Nanobody design against molybdopterin synthase sulfur carrier subunit

The target is the molybdopterin synthase sulfur carrier subunit from Verrucomicrobiota, a small protein that supplies sulfur for molybdenum cofactor synthesis. Its site consists mainly of beta strands and neighboring acidic loops, with a few exposed hydrophobic side chains.

Target sequence: MNSEERTVRLLLFAQARELLGFREHWVSVRAEETPREILERIAPGFFEKIPGARVSLDLEYCSWDAPVGDADEMAVLPPVSGG

Starting nanobody: EVQLVESGGGVVQPGGSLRLSCAASGFTLGSYIMYWYRQAAGIERELIAAISKKGNTRYVDSVKGRFTISRDNSENTMYLQMNSLRAEDTGLYYCARHDRYRGNGSVSADGFDSWGQGTLVTVSS

Co-folded model of the target and the binder:
């Protein structure tokens, strides 16, 4: 079963990095997981603190509810309004 | 065996240009997210540019508009075109491949991607 898990590099920018206290972390994921599910298990309550945060998979903005699939990088980016 | 070999560094005046190359062997470069890092003396390596499997790119603000990451899959080589160079761009430049297999429960401060020896860029007046 270990062969079905894979690593996604989680990068945090701006307020997300400050809130969680790290810039990068490698996370074990399954292809059917979504960025929302992944971030909720790593950082419960994140969306209440930064509700407008955006996400990218493999350097492309996506829905928080799109499956991670075979992506290698997930980046959590600040809301558009601040910068 | 996976290998990454950086080249193209040198000494250049401020405002000048350099083109760095990262030749990959042992894997298909276009099948991975690839990164450029740099390291100035006395500080940690800085991720400066990335290119995705589909060719999307991302840059840190300090190089945006001056540096361009690209690749040639037929040559299995990635490039960094550096224009309008500044003294603060001086450092060792490394290419790195995304590590797909880390994160099986382990968190490691030593878990860098595969790195070459780097190529030195010196910007001096």
């Amino acid at each position: 079963m270990n062969s079905e898990e894979r690593t996604v590099r989680l990068l945090l920018f701006a307020q997300a990095r400050e809130l969680l206290g790290f810039r990068e972390h490698w996370v074990s994921v399954r292809a059917e997981e979504t960025p929302r599910e992944i971030l909720e298990r790593i950082a419960p309550g994140f969306f209440e603190k930064i509700p407008g945060a955006r996400v990218s998979l493999d350097l492309e903005y996506c829905s928080w509810d799109a499956p991670v699939g075979d992506a290698d990088e997930m980046a959590v980016l600040p809301p558009v309004s601040g910068g | 065996e996976v290998q990454l070999v950086e080249s193209g560094g040198g000494v250049v005046q401020p405002g000048g240009s350099l083109r760095l190359s990262c030749a990959a062997s042992g894997f298909t470069l276009g099948s991975y997210i690839m990164y450029w890092y740099r390291q100035a003396a006395g500080i940690e390596r800085e991720l400066i540019a990335a290119i995705s499997k589909k060719g999307n790119t991302r840059y840190v603000d300090s190089v945006k508009g001056r540096f361009t990451i690209s690749r040639d899959n037929s040559e299995n080589t990635m490039y960094l075109q550096m224009n309008s160079l500044r003294a603060e761009d001086t450092g060792l430049y490394y290419c790195a491949r995304h590590d797909r297999y880390r994160g099986n429960g382990s968190v490691s401060a030593d878990g860098f991607d595969s790195w070459g020896q780097g190529t030195l860029v010196t910007v001096s007046s």

All structures and binding effects described here are computed predictions, and none has been measured. Numbering runs sequentially along each chain and follows no antibody scheme. Residues belong to the nanobody unless marked as the target's. Each variant is compared with the parent, the best design so far.

The first variant changes Ile51 to Met, Arg58 to Leu and Gly103 to Leu. Arg58 in CDR2 rests against target Phe13 and Leu59 and forms a salt bridge with target Glu73, while the other two only graze the surface. The predicted effect is strongly negative, with no reliable binding mode. Leucine keeps hydrophobic bulk at position 58 but cannot pair with the acid, which may contribute.

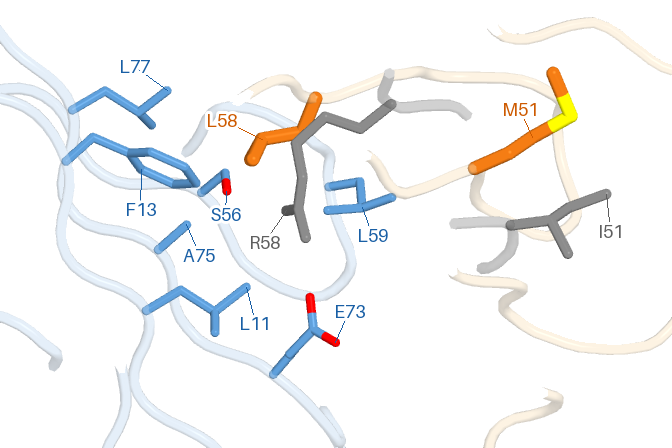
Arg58 to Leu and Ile51 to Met, with old side chains gray, new ones orange, and target residues including Phe13, Leu59 and Glu73 blue. Only one of the repeated predictions is pictured each time, with dashes for its possible hydrogen bonds; the description keeps to bonds found in a majority of the models.

Asn56 to Pro is paired with Arg100 to Leu. Asn56 skims the target's Asp58–Glu60 loop. Arg100 in CDR3 pairs with target Asp72 and makes a backbone hydrogen bond with target Thr7, but lies near the like charge of target Arg6. The pair is predicted to be damaging, and the nanobody's placement becomes uncertain. Either the lost salt bridge or proline's constraint on CDR2 could be responsible.

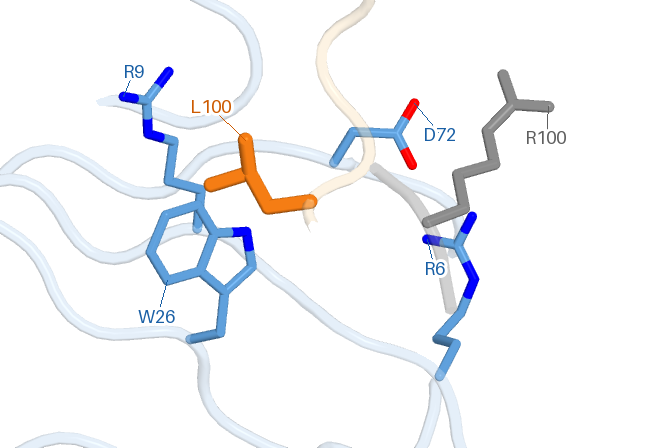
Arg100 to Leu, overlaid on the parent's pose near target Arg6 and Asp72.

Another variant changes the same two residues, Asn56 to Ala and Arg100 to Pro, along with Arg102 to Ser. The Arg102 backbone bonds to target Thr7. These replacements are predicted to be tolerated, without gain, so the parent stays. Ala56 meets target Glu60 and Pro100 lies against target Thr7 and Trp26, while Ser102 has no lasting contact. The new packing may offset the lost salt bridges of Arg100 and Lys54.

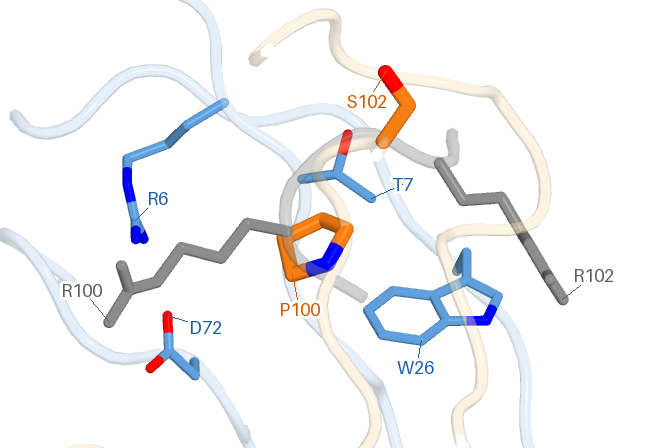
Arg100 to Pro and Arg102 to Ser beside target Thr7, Trp26 and Asp72.

Tyr35 to Lys comes with Arg100 to Ser. Tyr35 in CDR1 leans on target Arg9 and hydrogen-bonds to target Glu73, next to Arg100's partner, target Asp72. The variant is predicted to be severely damaging and yields no dependable complex. Lysine removes the ring and may repel target Arg9.

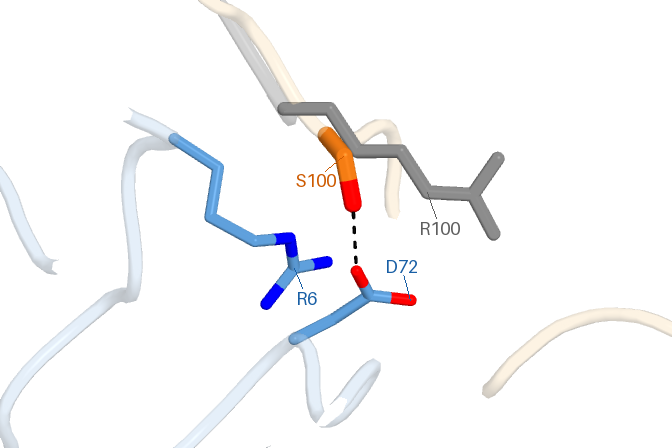
Arg100 to Ser near target Arg6 and Asp72.

Ile51 to Phe and Tyr101 to His alter residues that brush target Leu59 and Thr7, respectively. The predicted effect is neutral, and neither is kept. Phe51 still brushes target Leu59 and His101 just reaches target Trp26, suggesting that these side chains contribute little.

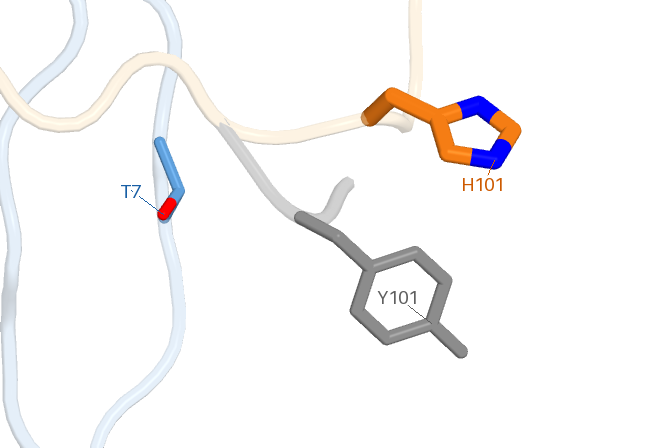
Tyr101 to His near target Thr7.

Arg58 to Tyr accompanies Gly111 to Ala. The arginine spans target Phe13, Leu59 and Glu73, whereas the glycine has no stable partner. Here the predicted effect is strongly negative, leaving no convincing placement. A rigid, neutral ring probably cannot match arginine's flexible stem and charged tip.

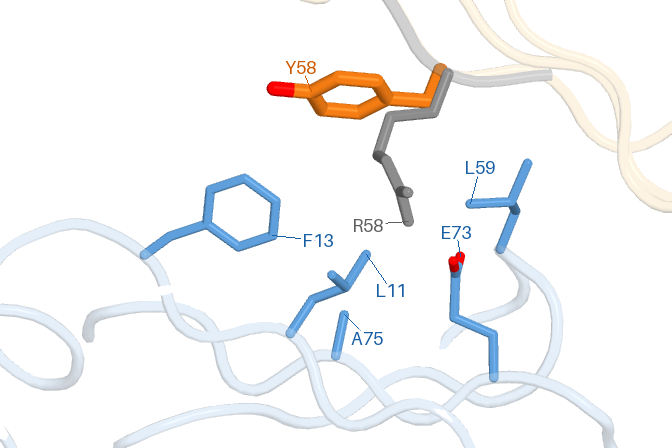
Arg58 to Tyr among target Phe13, Leu59 and Glu73.

Ser52 to Tyr and Arg58 to Phe replace two CDR2 residues that sit against target Leu59. Together they are predicted to be highly damaging, and no clear binding mode emerges. Crowding at position 52 and loss of the charge pair at position 58 are both plausible causes.

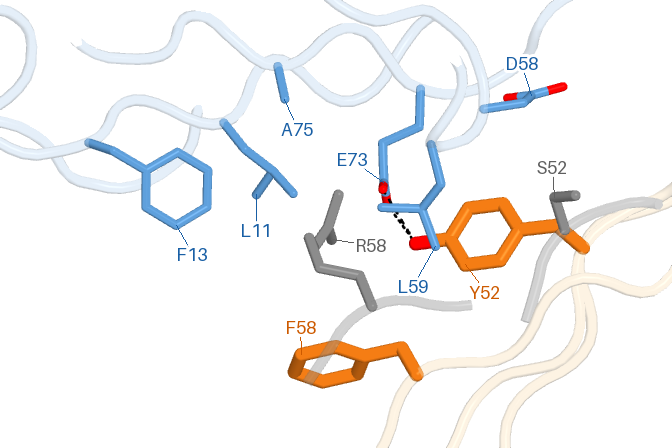
Arg58 to Phe and Ser52 to Tyr around target Phe13, Leu59 and Glu73.

The next variant combines Ile51 to Pro, Arg100 to Ser and Gly103 to Phe. Arg100 pairs with target Asp72, Ile51 grazes target Leu59, and Gly103 grazes target Thr7 and Ser28. The predicted effect is strongly negative, with the complex poorly defined. Proline may disrupt the strand leading into CDR2, though its effect is not isolated.

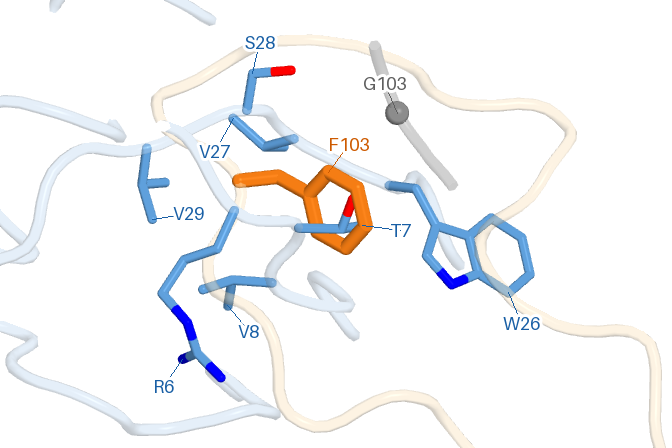
Gly103 to Phe, overlaid on the parent's pose near target Thr7, Trp26 and Ser28.

Within CDR3, Gly103 to Phe joins Val107 to Tyr and Gly111 to Val. Gly103 has only its light contacts, and the others have no persistent ones. The set is predicted to be tolerated but brings no advantage and is not kept. Val111 meets target Trp26 and framework Glu44 pairs with target Arg23, while neither new ring engages. Losses at Lys54 and His98 may cancel these gains.

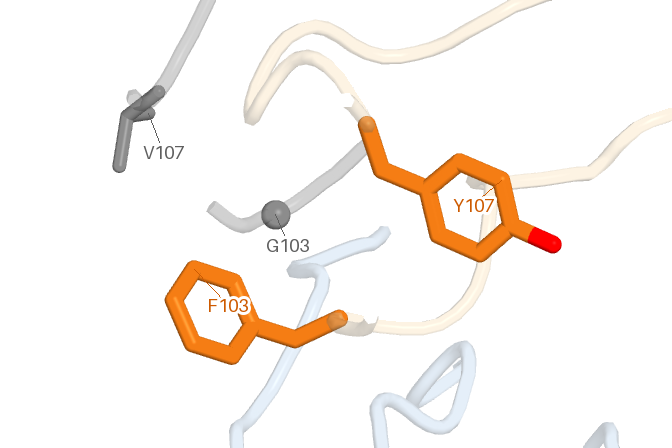
Gly103 to Phe and Val107 to Tyr, with the parent overlaid on the variant's pose and no target residue close enough to draw.

Tyr35 to Asp, Ser52 to Phe and Lys54 to Tyr are tried together. Tyr35 contacts target Arg9 and Glu73, Ser52 contacts target Leu59, and Lys54 forms a salt bridge with target Glu60. The combination is predicted to be severely damaging, with no trustworthy complex. Likely factors are a more negative surface facing the target's acids and extra bulk at position 52.

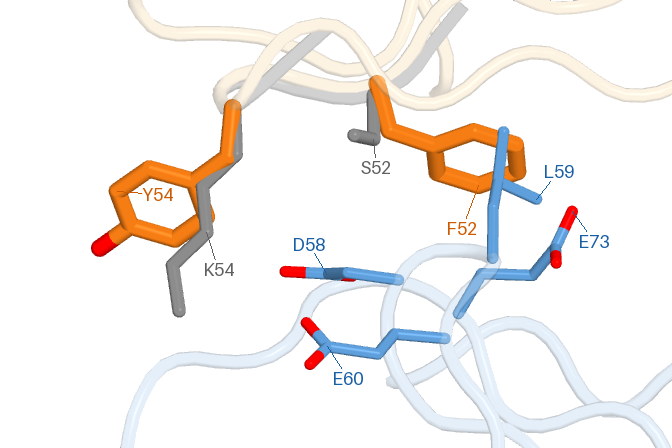
Ser52 to Phe and Lys54 to Tyr, overlaid on the parent's pose by target Asp58, Leu59 and Glu60.

Ala50 to Leu comes with Lys54 to Met and Tyr101 to Ser. Ala50 nestles against target Leu59, Lys54 pairs with target Glu60, and Tyr101 skims target Thr7. The predicted effect is strongly negative, and the nanobody finds no settled position. Since tolerated variants also lose the Lys54 salt bridge, crowding by Leu50 seems the likelier cause.

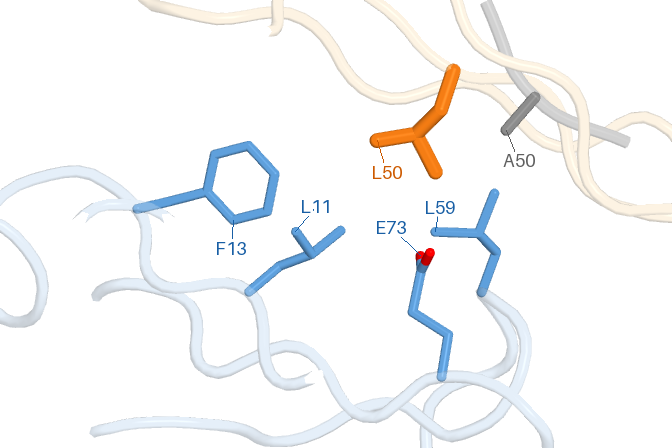
Ala50 to Leu near target Leu11, Phe13 and Leu59.

Ile33 to Glu is combined with Arg100 to Asn and Gly103 to Tyr. Ile33 in CDR1 lies among target Asp58, Asp72 and Glu73, Arg100 pairs with target Asp72, and Gly103 is peripheral. This variant is predicted to be highly damaging and has no reliable placement. Glu33 would probably be repelled by the acids around it.

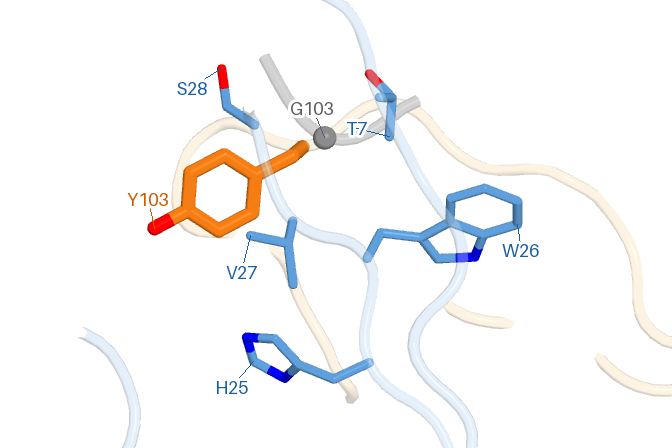
Gly103 to Tyr near target Thr7, Trp26 and Ser28.

Ser31 to Asp and Asp113 to Leu affect a CDR1 residue with no stable contact and a CDR3 residue that just reaches target Arg9. The predicted effect is positive, and both enter the parent. Leu113 packs against target Arg9 and Ile33 gains contact with target Leu59, although the Arg102 backbone bond is lost. Asp31 stays unengaged. Leucine against the arginine's aliphatic stem is a plausible explanation, but the replacements are not tested separately.

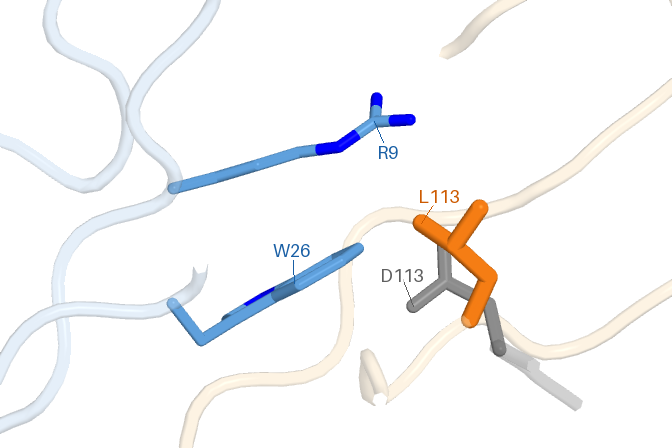
Asp113 to Leu beside target Arg9 and Trp26.

On this parent, Ser52 to Met is paired with Gly105 to Asn. Ser52 touches target Leu59, and the Gly105 backbone bonds to target Ser28. The pair is predicted to be severely damaging, with no well-defined complex. Methionine may be too large, or the CDR3 turn may need glycine's flexibility.

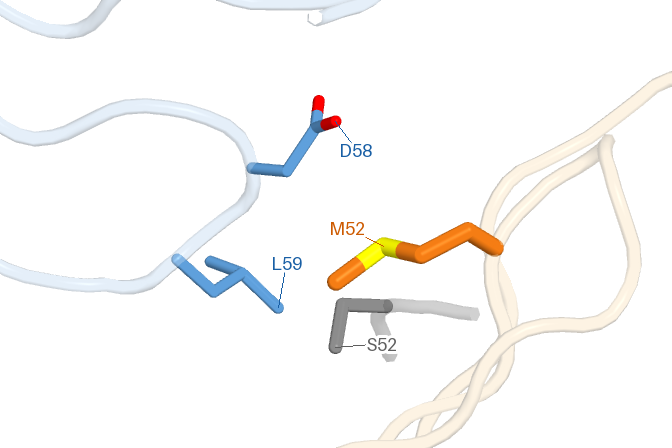
Ser52 to Met beside target Asp58 and Leu59.

Tyr35 to Asn accompanies Ser108 to Glu and Gly111 to Leu. In this parent Tyr35 hydrogen-bonds to target Arg9, and the other two graze target Trp26. The predicted effect is negative. Asn35 keeps the hydrogen bond, but Glu108 and Leu111 make no lasting contact. New framework contacts with target Glu24 and Leu11 apparently cannot make up for the missing ring or the altered CDR3.

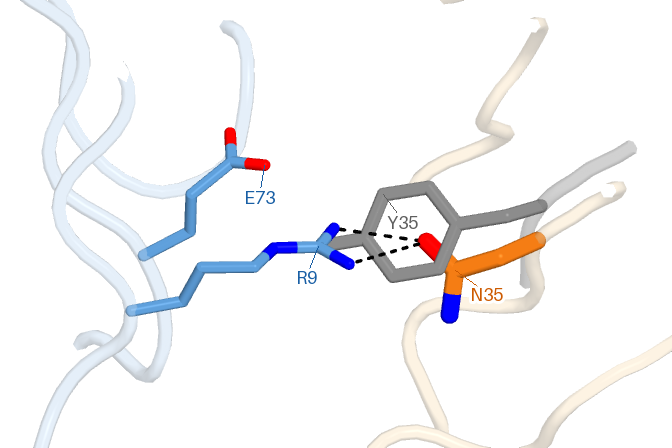
Tyr35 to Asn near target Arg9 and Glu73.

Lys53 to Arg, Asn56 to Ala and Phe112 to Ser come next. Lys53 forms salt bridges with target Asp58 and Asp72, Asn56 rests on target Leu59, and Phe112 brushes target Trp26. The set is predicted to be advantageous and becomes the parent. Arg53 bridges target Asp58 and Asp70 and bonds to the latter's backbone, while Ala56 and Ser112 touch only lightly. The Ser106 backbone gains a bond to target Ser28, and Lys54 loses its salt bridge. Arginine's broad charged group may suit the acidic loops, though the credit cannot be assigned to it alone.

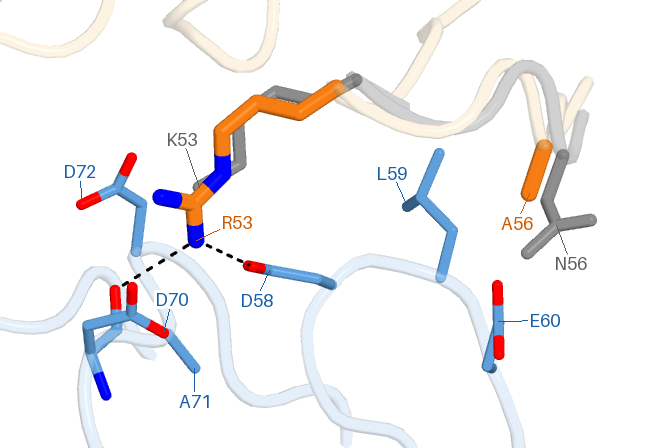
Lys53 to Arg and Asn56 to Ala facing target Asp58, Leu59, Asp70 and Asp72.

Ser52 to Tyr is now paired with Val107 to Leu. Ser52 still meets target Leu59, and Val107 in this parent lies against target His25 and Val27. The predicted effect is strongly negative, without a credible binding mode. Every variant that enlarges Ser52 has fared this way, which suggests a tight space, although each carries other replacements.

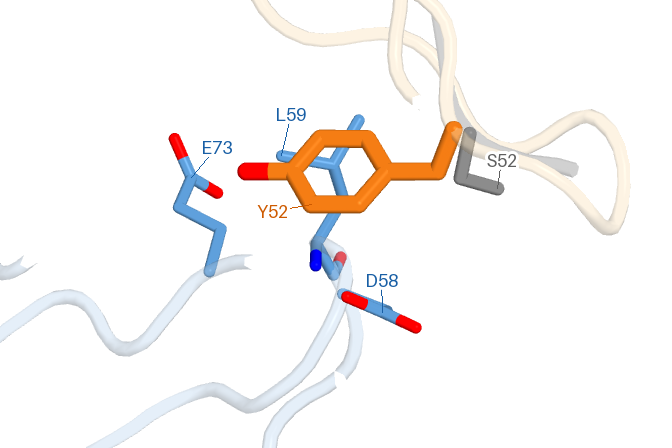
Ser52 to Tyr, overlaid on the parent's pose near target Asp58, Leu59 and Glu73.

Val107 to Asn, on its own, changes the residue lying against target His25 and Val27. It is predicted to be strongly advantageous and is carried forward. Asn107 hydrogen-bonds to the side chain and backbone of Arg41 in a target helix, and its own backbone bonds to target His25. Ala109 settles against target Thr7 and Val27 and takes over from Ser108 in backbone pairing with target Trp26. The amide appears to anchor CDR3 in a better alignment along the target strand, using bonds that valine's side chain cannot form.

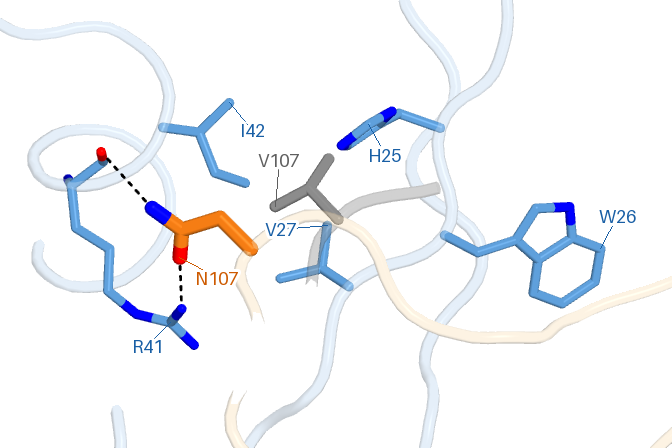
Val107 to Asn among target His25, Val27 and Arg41.

Ala50 to Gly, Ser108 to Ala and Leu113 to Gly each shorten a side chain. Ala50 contacts target Leu59, Ser108 skims target His25 and Trp26, and Leu113 lies against target Arg9 and Trp26. The predicted effect is negative. Gly50 retains only a light touch, the other two disengage, and the nanobody shifts, losing backbone bonds to target Glu5 and Thr7. Reduced packing at positions 50 and 113 probably lets it slip.

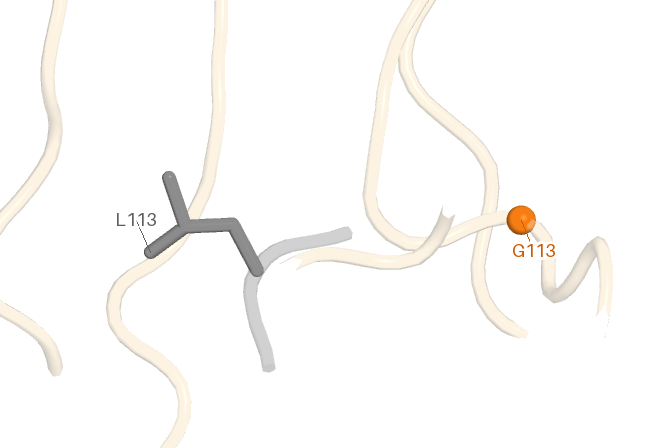
Leu113 to Gly, with the parent overlaid on the variant's pose and no target residue close enough to draw.

The best design overall carries Ser31 to Asp, Lys53 to Arg, Asn56 to Ala, Val107 to Asn, Phe112 to Ser and Asp113 to Leu. Their combined predicted effect relative to the start is strongly positive, and the interface is modelled with confidence.

Final nanobody: EVQLVESGGGVVQPGGSLRLSCAASGFTLGDYIMYWYRQAAGIERELIAAISRKGATRYVDSVKGRFTISRDNSENTMYLQMNSLRAEDTGLYYCARHDRYRGNGSNSADGSLSWGQGTLVTVSS

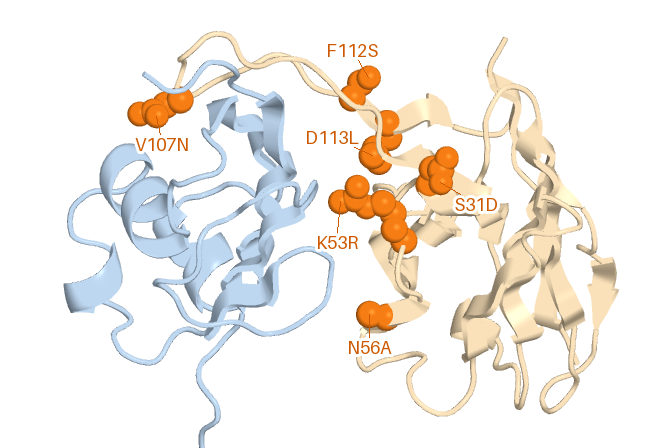
The whole final complex, with the target pale blue, the nanobody pale orange and side chains that differ from the start as orange spheres.

The predictions favor a binder that meets the target's acids with positive charge: Arg53 at target Asp58 and Asp72, and Arg58 at target Glu73, where it also covers target Phe13 and Leu59. They favor small residues, Ala50 and Ser52, against target Leu59, uncharged Ile33 among the acids, and Tyr35, Tyr37, His98 and hydrophobic Leu113 around target Arg9. In CDR3 they favor backbone pairing with target Glu5, Thr7, Trp26 and Ser28, together with an amide at position 107 that reaches target Arg41, the only replacement supported in isolation.

On the evidence of combined replacements, the predictions argue against bulk at positions 50 and 52, an acid at 33, loss of Arg58 or the Tyr35 ring, and trimming positions 50 and 113 to glycine.